# Mutating an antibody Fv against an Acrasis kona A/B barrel protein

The binder covers a surface of helix, loop and strand on the stress-response A/B barrel domain-containing protein of Acrasis kona, where charged and nonpolar side chains lie close together. All structures and binding outcomes here are computed predictions, and none is an experimental finding.

Target sequence: MKFVLYLLLLCAAALCVERGQLQHIVLFKYKETTTQDQKFKMMKGLVNLKDRCTKPDGKKYILAASAGLQNSGEKFDKGLEQGFVLTFSNSYDRDYFVGLNKTAPYDRVHQDYIKEVSQLVSDVLVFDFNVLLN

Starting Fv: VH: EVKLVESGGGLVKPGGSLKLSCAASGFDFSKYTMSWVRQTPEKRLEWVVSIASPGRIDYLDSVKGRFTVSRDNARNILYLQMTSLRSEDTAMYFCARAKFLIIYLGLDFEVWGAGTSVTVSS VL: DVLMTQTPLSLPVSLGDQASISCRSSQTLDEDDDDADLDWFLQKPGQSPKLLIYKVSNRESGVPDRFSGSGSGTDFTLKISRVEAEDLGVYYCFQSEEYPYTFGGGTKLEIK

Predicted structure:
């Protein structure tokens, strides 16, 4: 029984990250005036987009979403406070999520979130990559 | 000090070409959507084009194929290459910066240059 | 295209009066909240436009609290509680919610 549970955990981990998938990494730094309650709301709100965001056909397309607080002591954080990792199947789904412009199709649920967080942050880092090695 | 300075305006005949420049300073240029907005002689304001990056550009339909926006993030310069100019392109051209970071699609023009004048006349 | 209609075109006032400027869009800008990408600008003679209000009701830094914005759907209003000489000029509304992004025709605030 233990061996079967260990195998299932390994299989689940392997299925969560696959070559060719796109990892969308977002880091926020907040304004000094932004309250802790606001910061928590924004952190929870971004992760909840996994369940709220759909393509026009109604299908969910964010494969995974996770968030956390900066806790490295190495002092290379550059003042960024919250980190997020979102997983997409491909660059087209990422482009729909972030919005290239308002003439291309884009996710209005995500843009409504951005309307709020854009007033609270002082800096953002975004780093995207397709998984080449795992 | 956050500042935008336009240049390159002038008098040109119909069908002619002109390249506008906007020098930006006092902020991290690469993090903001930049736009060109024009004001006609009748004082009407008209959005012309916005650029976040080469793949993230919106043009007013009437200028598509005639105007090309570009940006040089290393030099903090926004450009507008105008070709096949028409009399209705006569305007004061303003460089404008969005209020919020590039992740937000809204334009909320917080920073404006003084403008550069373009006159298209035979 | 989203047409932005401003009324009145000219608004003569006495100093100290309340002023109200209307901006109406030809289609709903944001059905589910009052935080549409709808801005107000003031342009004084010989100057560039200056942002006053962003996202319907938020005052830009340095803008006096006598300016207020409100509205939702298709109807938006800029109010000045007590007009001062420095408030004179042309007011424009602007939407960037829907392509193409469009300005209103302007409202000239001037002395009676």

Numbering is sequential along each chain and follows no antibody scheme. Each variant is built on the incumbent, the best design so far.

Variant 1. Heavy-chain L105P with light-chain S96A may render the binder far less potent than the starting design, by prediction. In CDR-H3, L105 rests against target G99, N101, K102, Y106 and Q111, with a backbone hydrogen bond to Q111. In CDR-L3, the S96 backbone bonds to target K102. The variant has no reliable modelled placement on the target. Proline may distort the loop, but the mutations cannot be separated, and both are dropped.

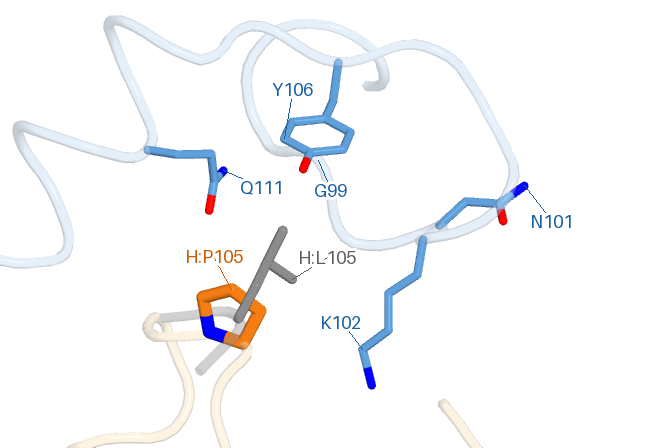
Heavy-chain L105P, with the old side chain gray, the new one orange, and target G99, N101, K102, Y106 and Q111 blue. Dashes in these pictures mark polar contacts in a single prediction; the discussion ignores those that don't recur across predictions.

Variant 2. For light-chain Y99F, the predicted binding verdict is neutral. The CDR-L3 tyrosine lies against target T103, and phenylalanine touches both T103 and K102, suggesting that the hydroxyl is dispensable. Heavy-chain D58 gains a hydrogen bond to target N101, without evident benefit. The starting design stays.

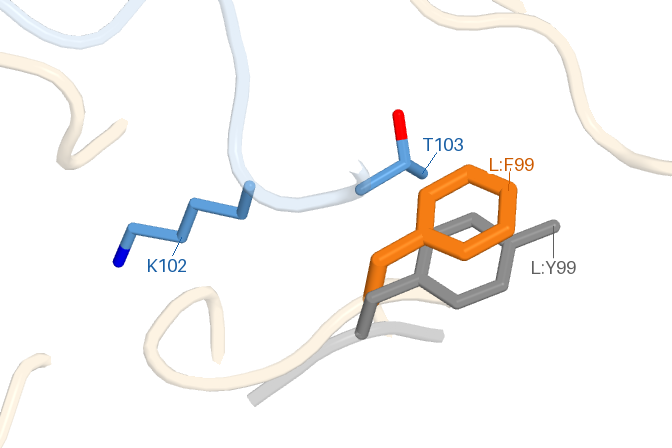
Light-chain Y99F beside target K102 and T103.

Variant 3. The modelled interface after heavy-chain G55R is plausibly more stable. The CDR-H2 glycine only grazes target L100, whereas arginine forms a salt bridge with target D95, though it also approaches the like charge of R94. The gain may come simply from having a side chain that reaches this patch. G55R is carried forward.

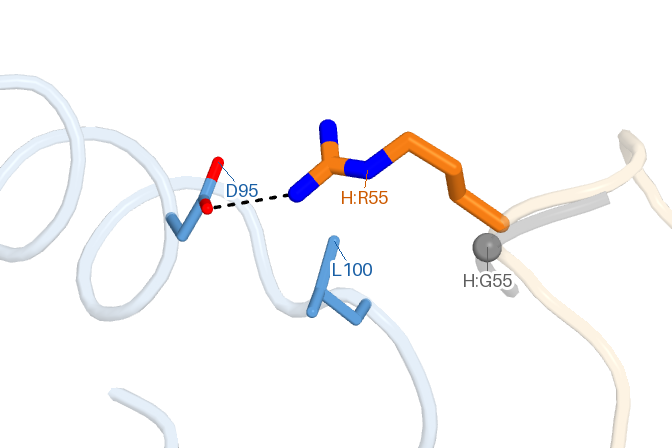
Heavy-chain G55R beside target D95 and L100.

Variant 4. Against the target, heavy-chain L101K is predicted to perform far worse than the incumbent. The CDR-H3 leucine lies against target D123. Lysine forms a salt bridge with that residue and a hydrogen bond to the target S122 backbone. These favorable-looking contacts do not explain the loss, although stripping water from the lysine may cost more than they repay. Leucine stays.

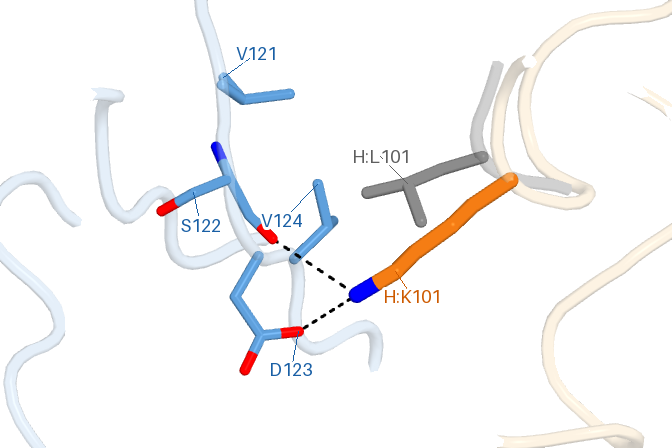
Heavy-chain L101K beside target V121, S122, D123 and V124.

Variant 5. Bottom line on light-chain D35N with Y99F: improved predicted binding. Position 35, in CDR-L1, keeps its backbone hydrogen bond to target K115, while the ring at 99 stays on target T103 and leaves K102. The earlier neutrality of Y99F points toward removal of the acidic charge as the cause, but D35N is not tested alone. Both are carried forward.

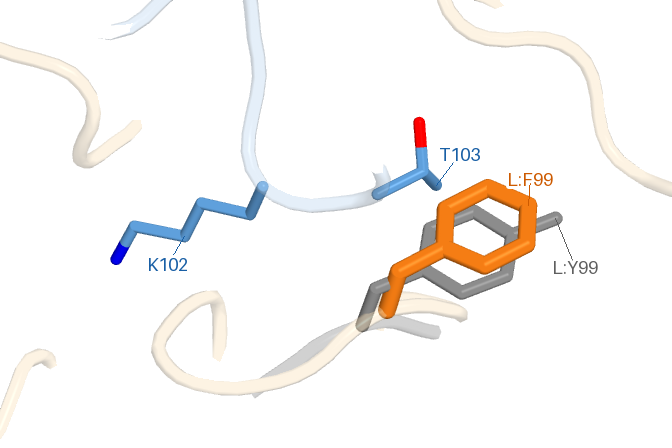
Light-chain Y99F with target K102 and T103.

Variant 6. Swapped into the incumbent, heavy-chain D58S and L105Y severely impair predicted binding. In CDR-H2, D58 hydrogen-bonds to target N101, whereas serine finds no lasting partner. Tyrosine at 105 gives up target N101, Y106 and Q111, lying instead against V98, G99 and K102 and bonding to the V98 backbone. Either the lost N101 bond or a poorly fitting ring could be responsible. Neither mutation is kept.

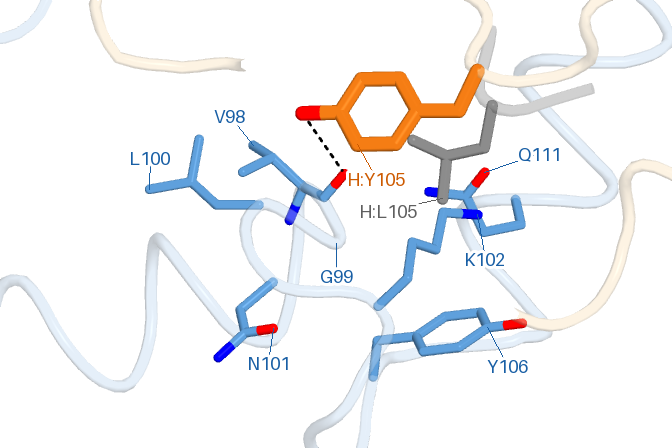
Heavy-chain L105Y among target residues including V98, G99, K102, Y106 and Q111.

Variant 7. Light-chain D30N may make the binder more potent than the incumbent, as modelled. The CDR-L1 aspartate has no persistent contact, but asparagine hydrogen-bonds to target D112, and light-chain N35 now does so too. A neutral amide can presumably approach a carboxylate that repels aspartate. D30N is carried forward.

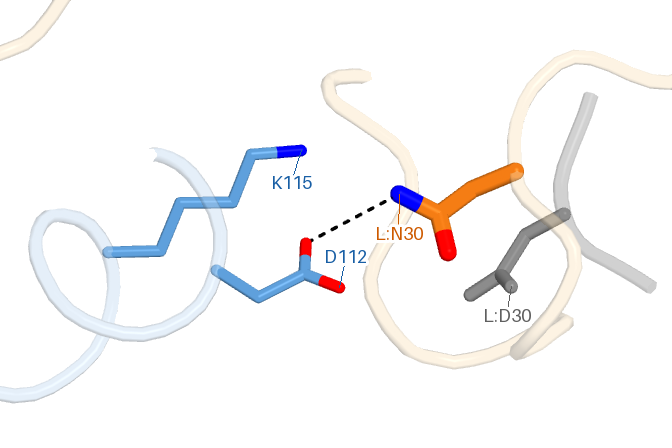
Light-chain D30N beside target D112 and K115.

Variant 8. Looking at heavy-chain K31H with light-chain K55Y, the computed binding verdict is unfavorable. In CDR-H1, histidine replaces a salt bridge to target D123 with a glancing contact. In CDR-L2, tyrosine keeps the lysine's contact with target K115 and adds Q119, while light-chain D37 loses its salt bridge to target K115. The lost charge pairs are a likely cause, though neither mutation is isolated. Both are dropped.

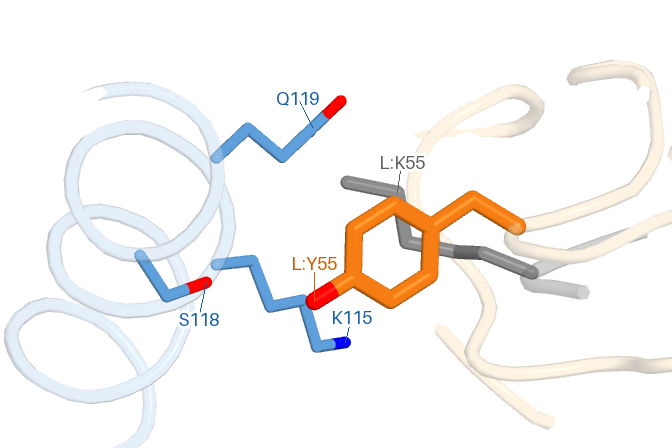
Light-chain K55Y beside target K115, S118 and Q119.

Variant 9. After light-chain N35R and F99Y, the interface is expected to be far less stable. Arginine keeps the backbone bond to target K115 but merely rests against D112, losing the amide's hydrogen bond without forming a salt bridge. Either ring at 99 contacts target T103, so arginine is the likelier cause. The incumbent stands.

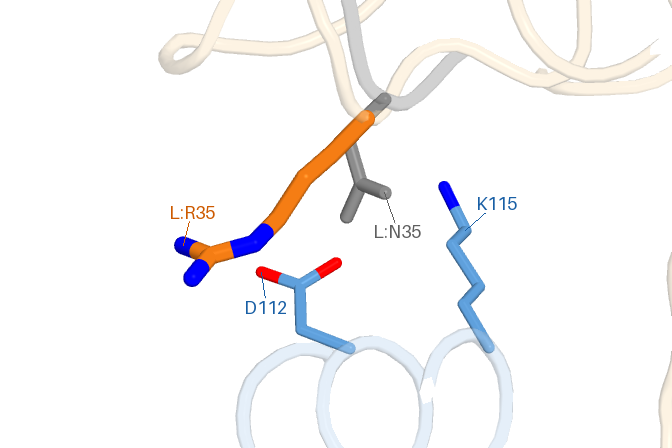
Light-chain N35R beside target D112 and K115.

Variant 10. Against the target, light-chain D37F performs worse than the incumbent in the predictions. This CDR-L1 aspartate forms a salt bridge with target K115. Phenylalanine lies against the same lysine but cannot balance its charge, which probably accounts for the decline. Aspartate stays.

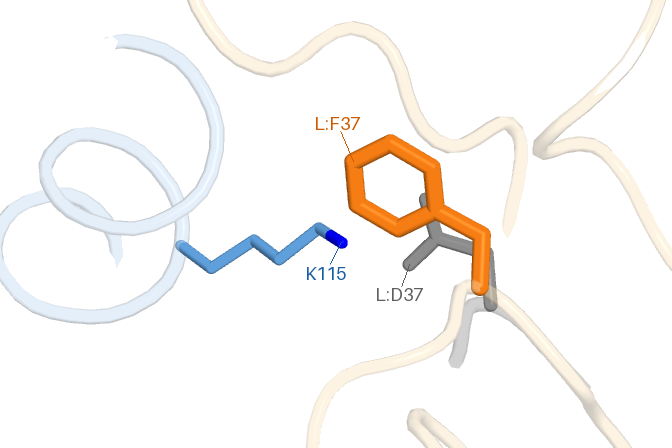
Light-chain D37F beside target K115.

Variant 11. The bottom line on light-chain E97L is much poorer predicted binding. The CDR-L3 glutamate forms salt bridges with target R108 and K115, and its backbone bonds to target K102 and Y106. Leucine only brushes K102, Y106 and R108. The links from heavy-chain R55 to target D95 and light-chain N30 to target D112 also disappear, suggesting that the glutamate helps seat the whole Fv. It is retained.

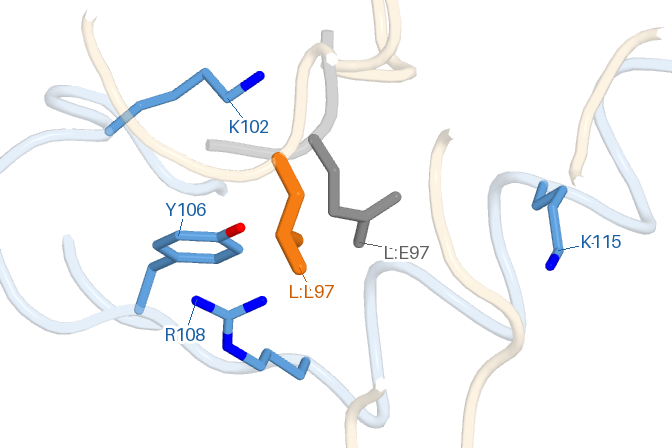
Light-chain E97L among target K102, Y106, R108 and K115.

Variant 12. Introduced together, heavy-chain Y104G and light-chain Y101R sharply impair modelled binding. The CDR-H3 tyrosine covers target I114, K115 and S118, whereas glycine scarcely reaches Q111 and I114. The CDR-L3 tyrosine rests against target K102, whereas arginine, perhaps repelled, holds no contact. Losing either ring could matter, and both mutations are dropped.

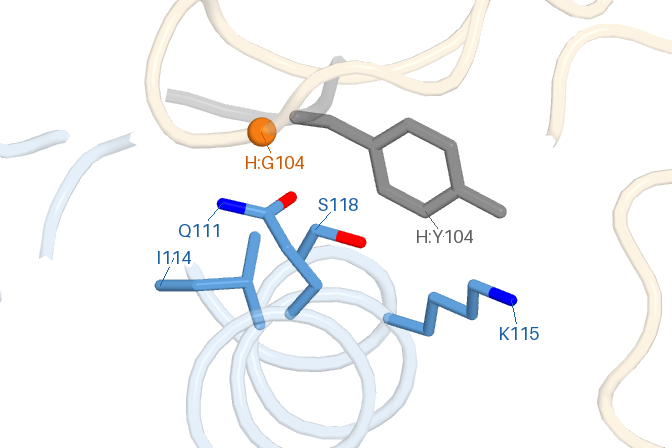
Heavy-chain Y104G beside target Q111, I114, K115 and S118.

Variant 13. Heavy-chain F100R with light-chain N35E is predicted to leave the binder far less potent than the incumbent. In CDR-H3, phenylalanine covers target S118 and Q119, but arginine retains only S118. Glutamate keeps the backbone bond to target K115 and loses the hydrogen bond to D112, plausibly through repulsion between acids. Their separate effects are unresolved, and neither is kept.

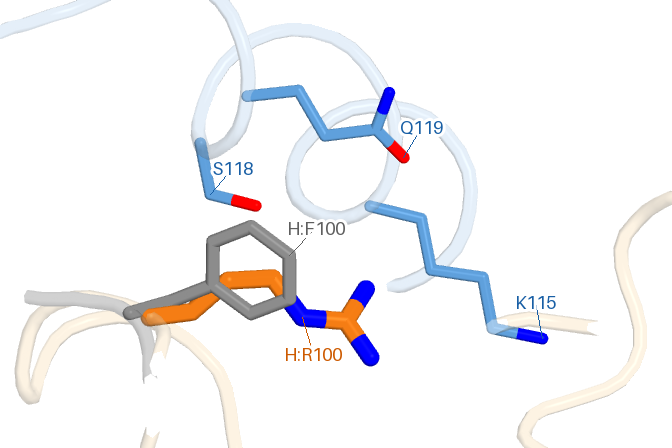
Heavy-chain F100R beside target K115, S118 and Q119.

Variant 14. For light-chain S96Q, the predicted binding verdict is strongly unfavorable. Glutamine preserves serine's backbone bond to target K102 and also presses against that residue. CDR-H3 contacts rearrange, with heavy-chain L101 leaving target D123 and heavy-chain Y104 trading target S118 for Q111. Light-chain N30 also loses its bond to target D112. The larger side chain may push the interface out of register, and serine stays.

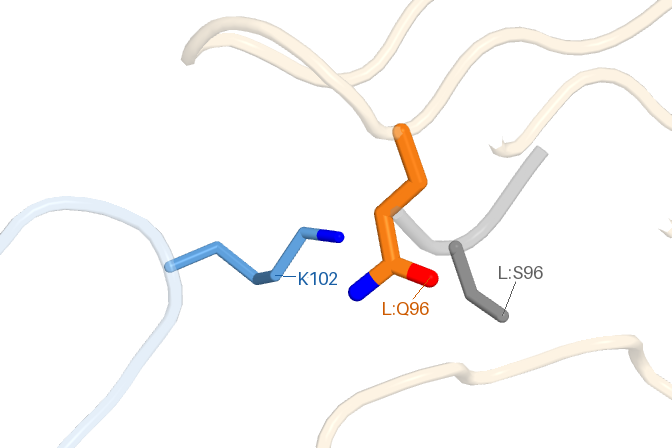
Light-chain S96Q beside target K102.

Variant 15. The modelled interface after heavy-chain R55I is plausibly as stable as before. Isoleucine keeps the contact that arginine now makes with target L100, shedding both the D95 salt bridge and the proximity to R94. Those charge effects may cancel, leaving contact with L100 as the likely advantage of either residue over glycine. The incumbent keeps arginine.

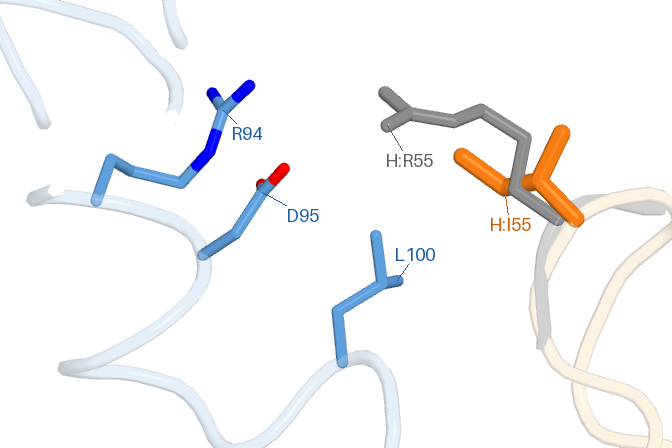
Heavy-chain R55I beside target R94, D95 and L100.

Variant 16. Against the target, light-chain D37W is computed to perform worse than the incumbent. Tryptophan touches target Q111 and K115 but forfeits the K115 salt bridge. Heavy-chain R55 also loses its bridge to target D95, and light-chain E97 its backbone bond to target K102. As with phenylalanine, an aromatic surface seems a poor substitute for the charge pair. Aspartate stays.

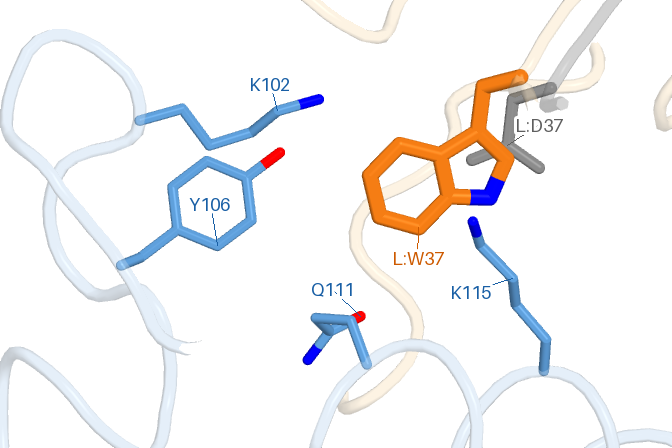
Light-chain D37W among target K102, Y106, Q111 and K115.

Variant 17. Bottom line on heavy-chain Y104G alone: far poorer predicted binding. Coverage of target I114, K115 and S118 shrinks to a slight touch on I114, and heavy-chain R55 loses its bridge to target D95. Removing this ring is thus enough for a large loss without light-chain Y101R, probably because it uncovers the target helix. Tyrosine stays.

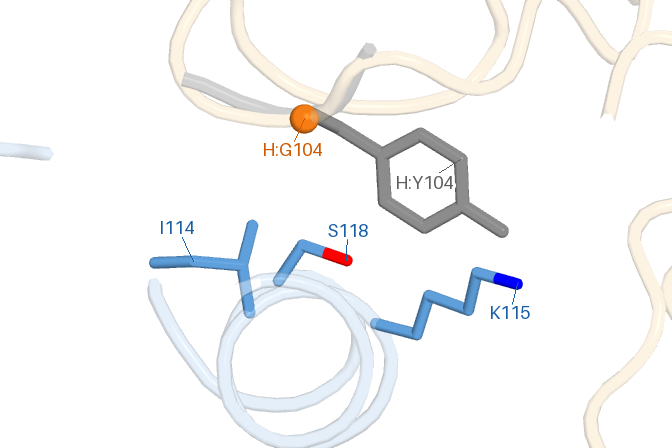
Heavy-chain Y104G beside target I114, K115 and S118.

The best design is variant 7, which carries heavy-chain G55R and light-chain D30N, D35N and Y99F. It is predicted to bind far better than the start, and its interface is modelled with confidence.

Final Fv: VH: EVKLVESGGGLVKPGGSLKLSCAASGFDFSKYTMSWVRQTPEKRLEWVVSIASPRRIDYLDSVKGRFTVSRDNARNILYLQMTSLRSEDTAMYFCARAKFLIIYLGLDFEVWGAGTSVTVSS VL: DVLMTQTPLSLPVSLGDQASISCRSSQTLNEDDDNADLDWFLQKPGQSPKLLIYKVSNRESGVPDRFSGSGSGTDFTLKISRVEAEDLGVYYCFQSEEFPYTFGGGTKLEIK

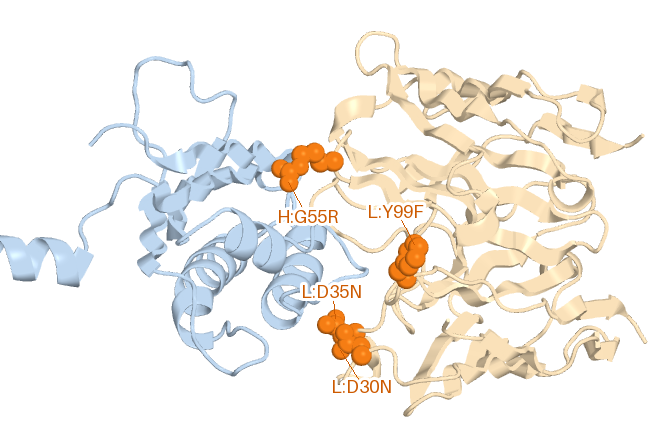
The final complex, with the target pale blue, the binder pale orange and side chains that differ from the start as orange spheres.

On the heavy chain, the predictions favor a nonpolar and aromatic CDR-H3, most clearly Y104 over target I114, K115 and S118, and L101 beside target D123. Heavy-chain F100, L105 and K31 also appear worth keeping, though their evidence comes from paired mutations. Heavy-chain position 55 does better with a side chain that reaches target L100, whether arginine or isoleucine.

On the light chain, they favor acids at 37 and 97 facing target K115, with the latter also reaching target R108. Neutral amides suit light-chain 30 and 35, beside target D112. Light-chain 96 appears best kept small, and 99 accepts tyrosine or phenylalanine. The predictions argue against replacing those acids with hydrophobic residues, removing the heavy-chain Y104 ring, or adding a charge merely because an opposite one lies nearby.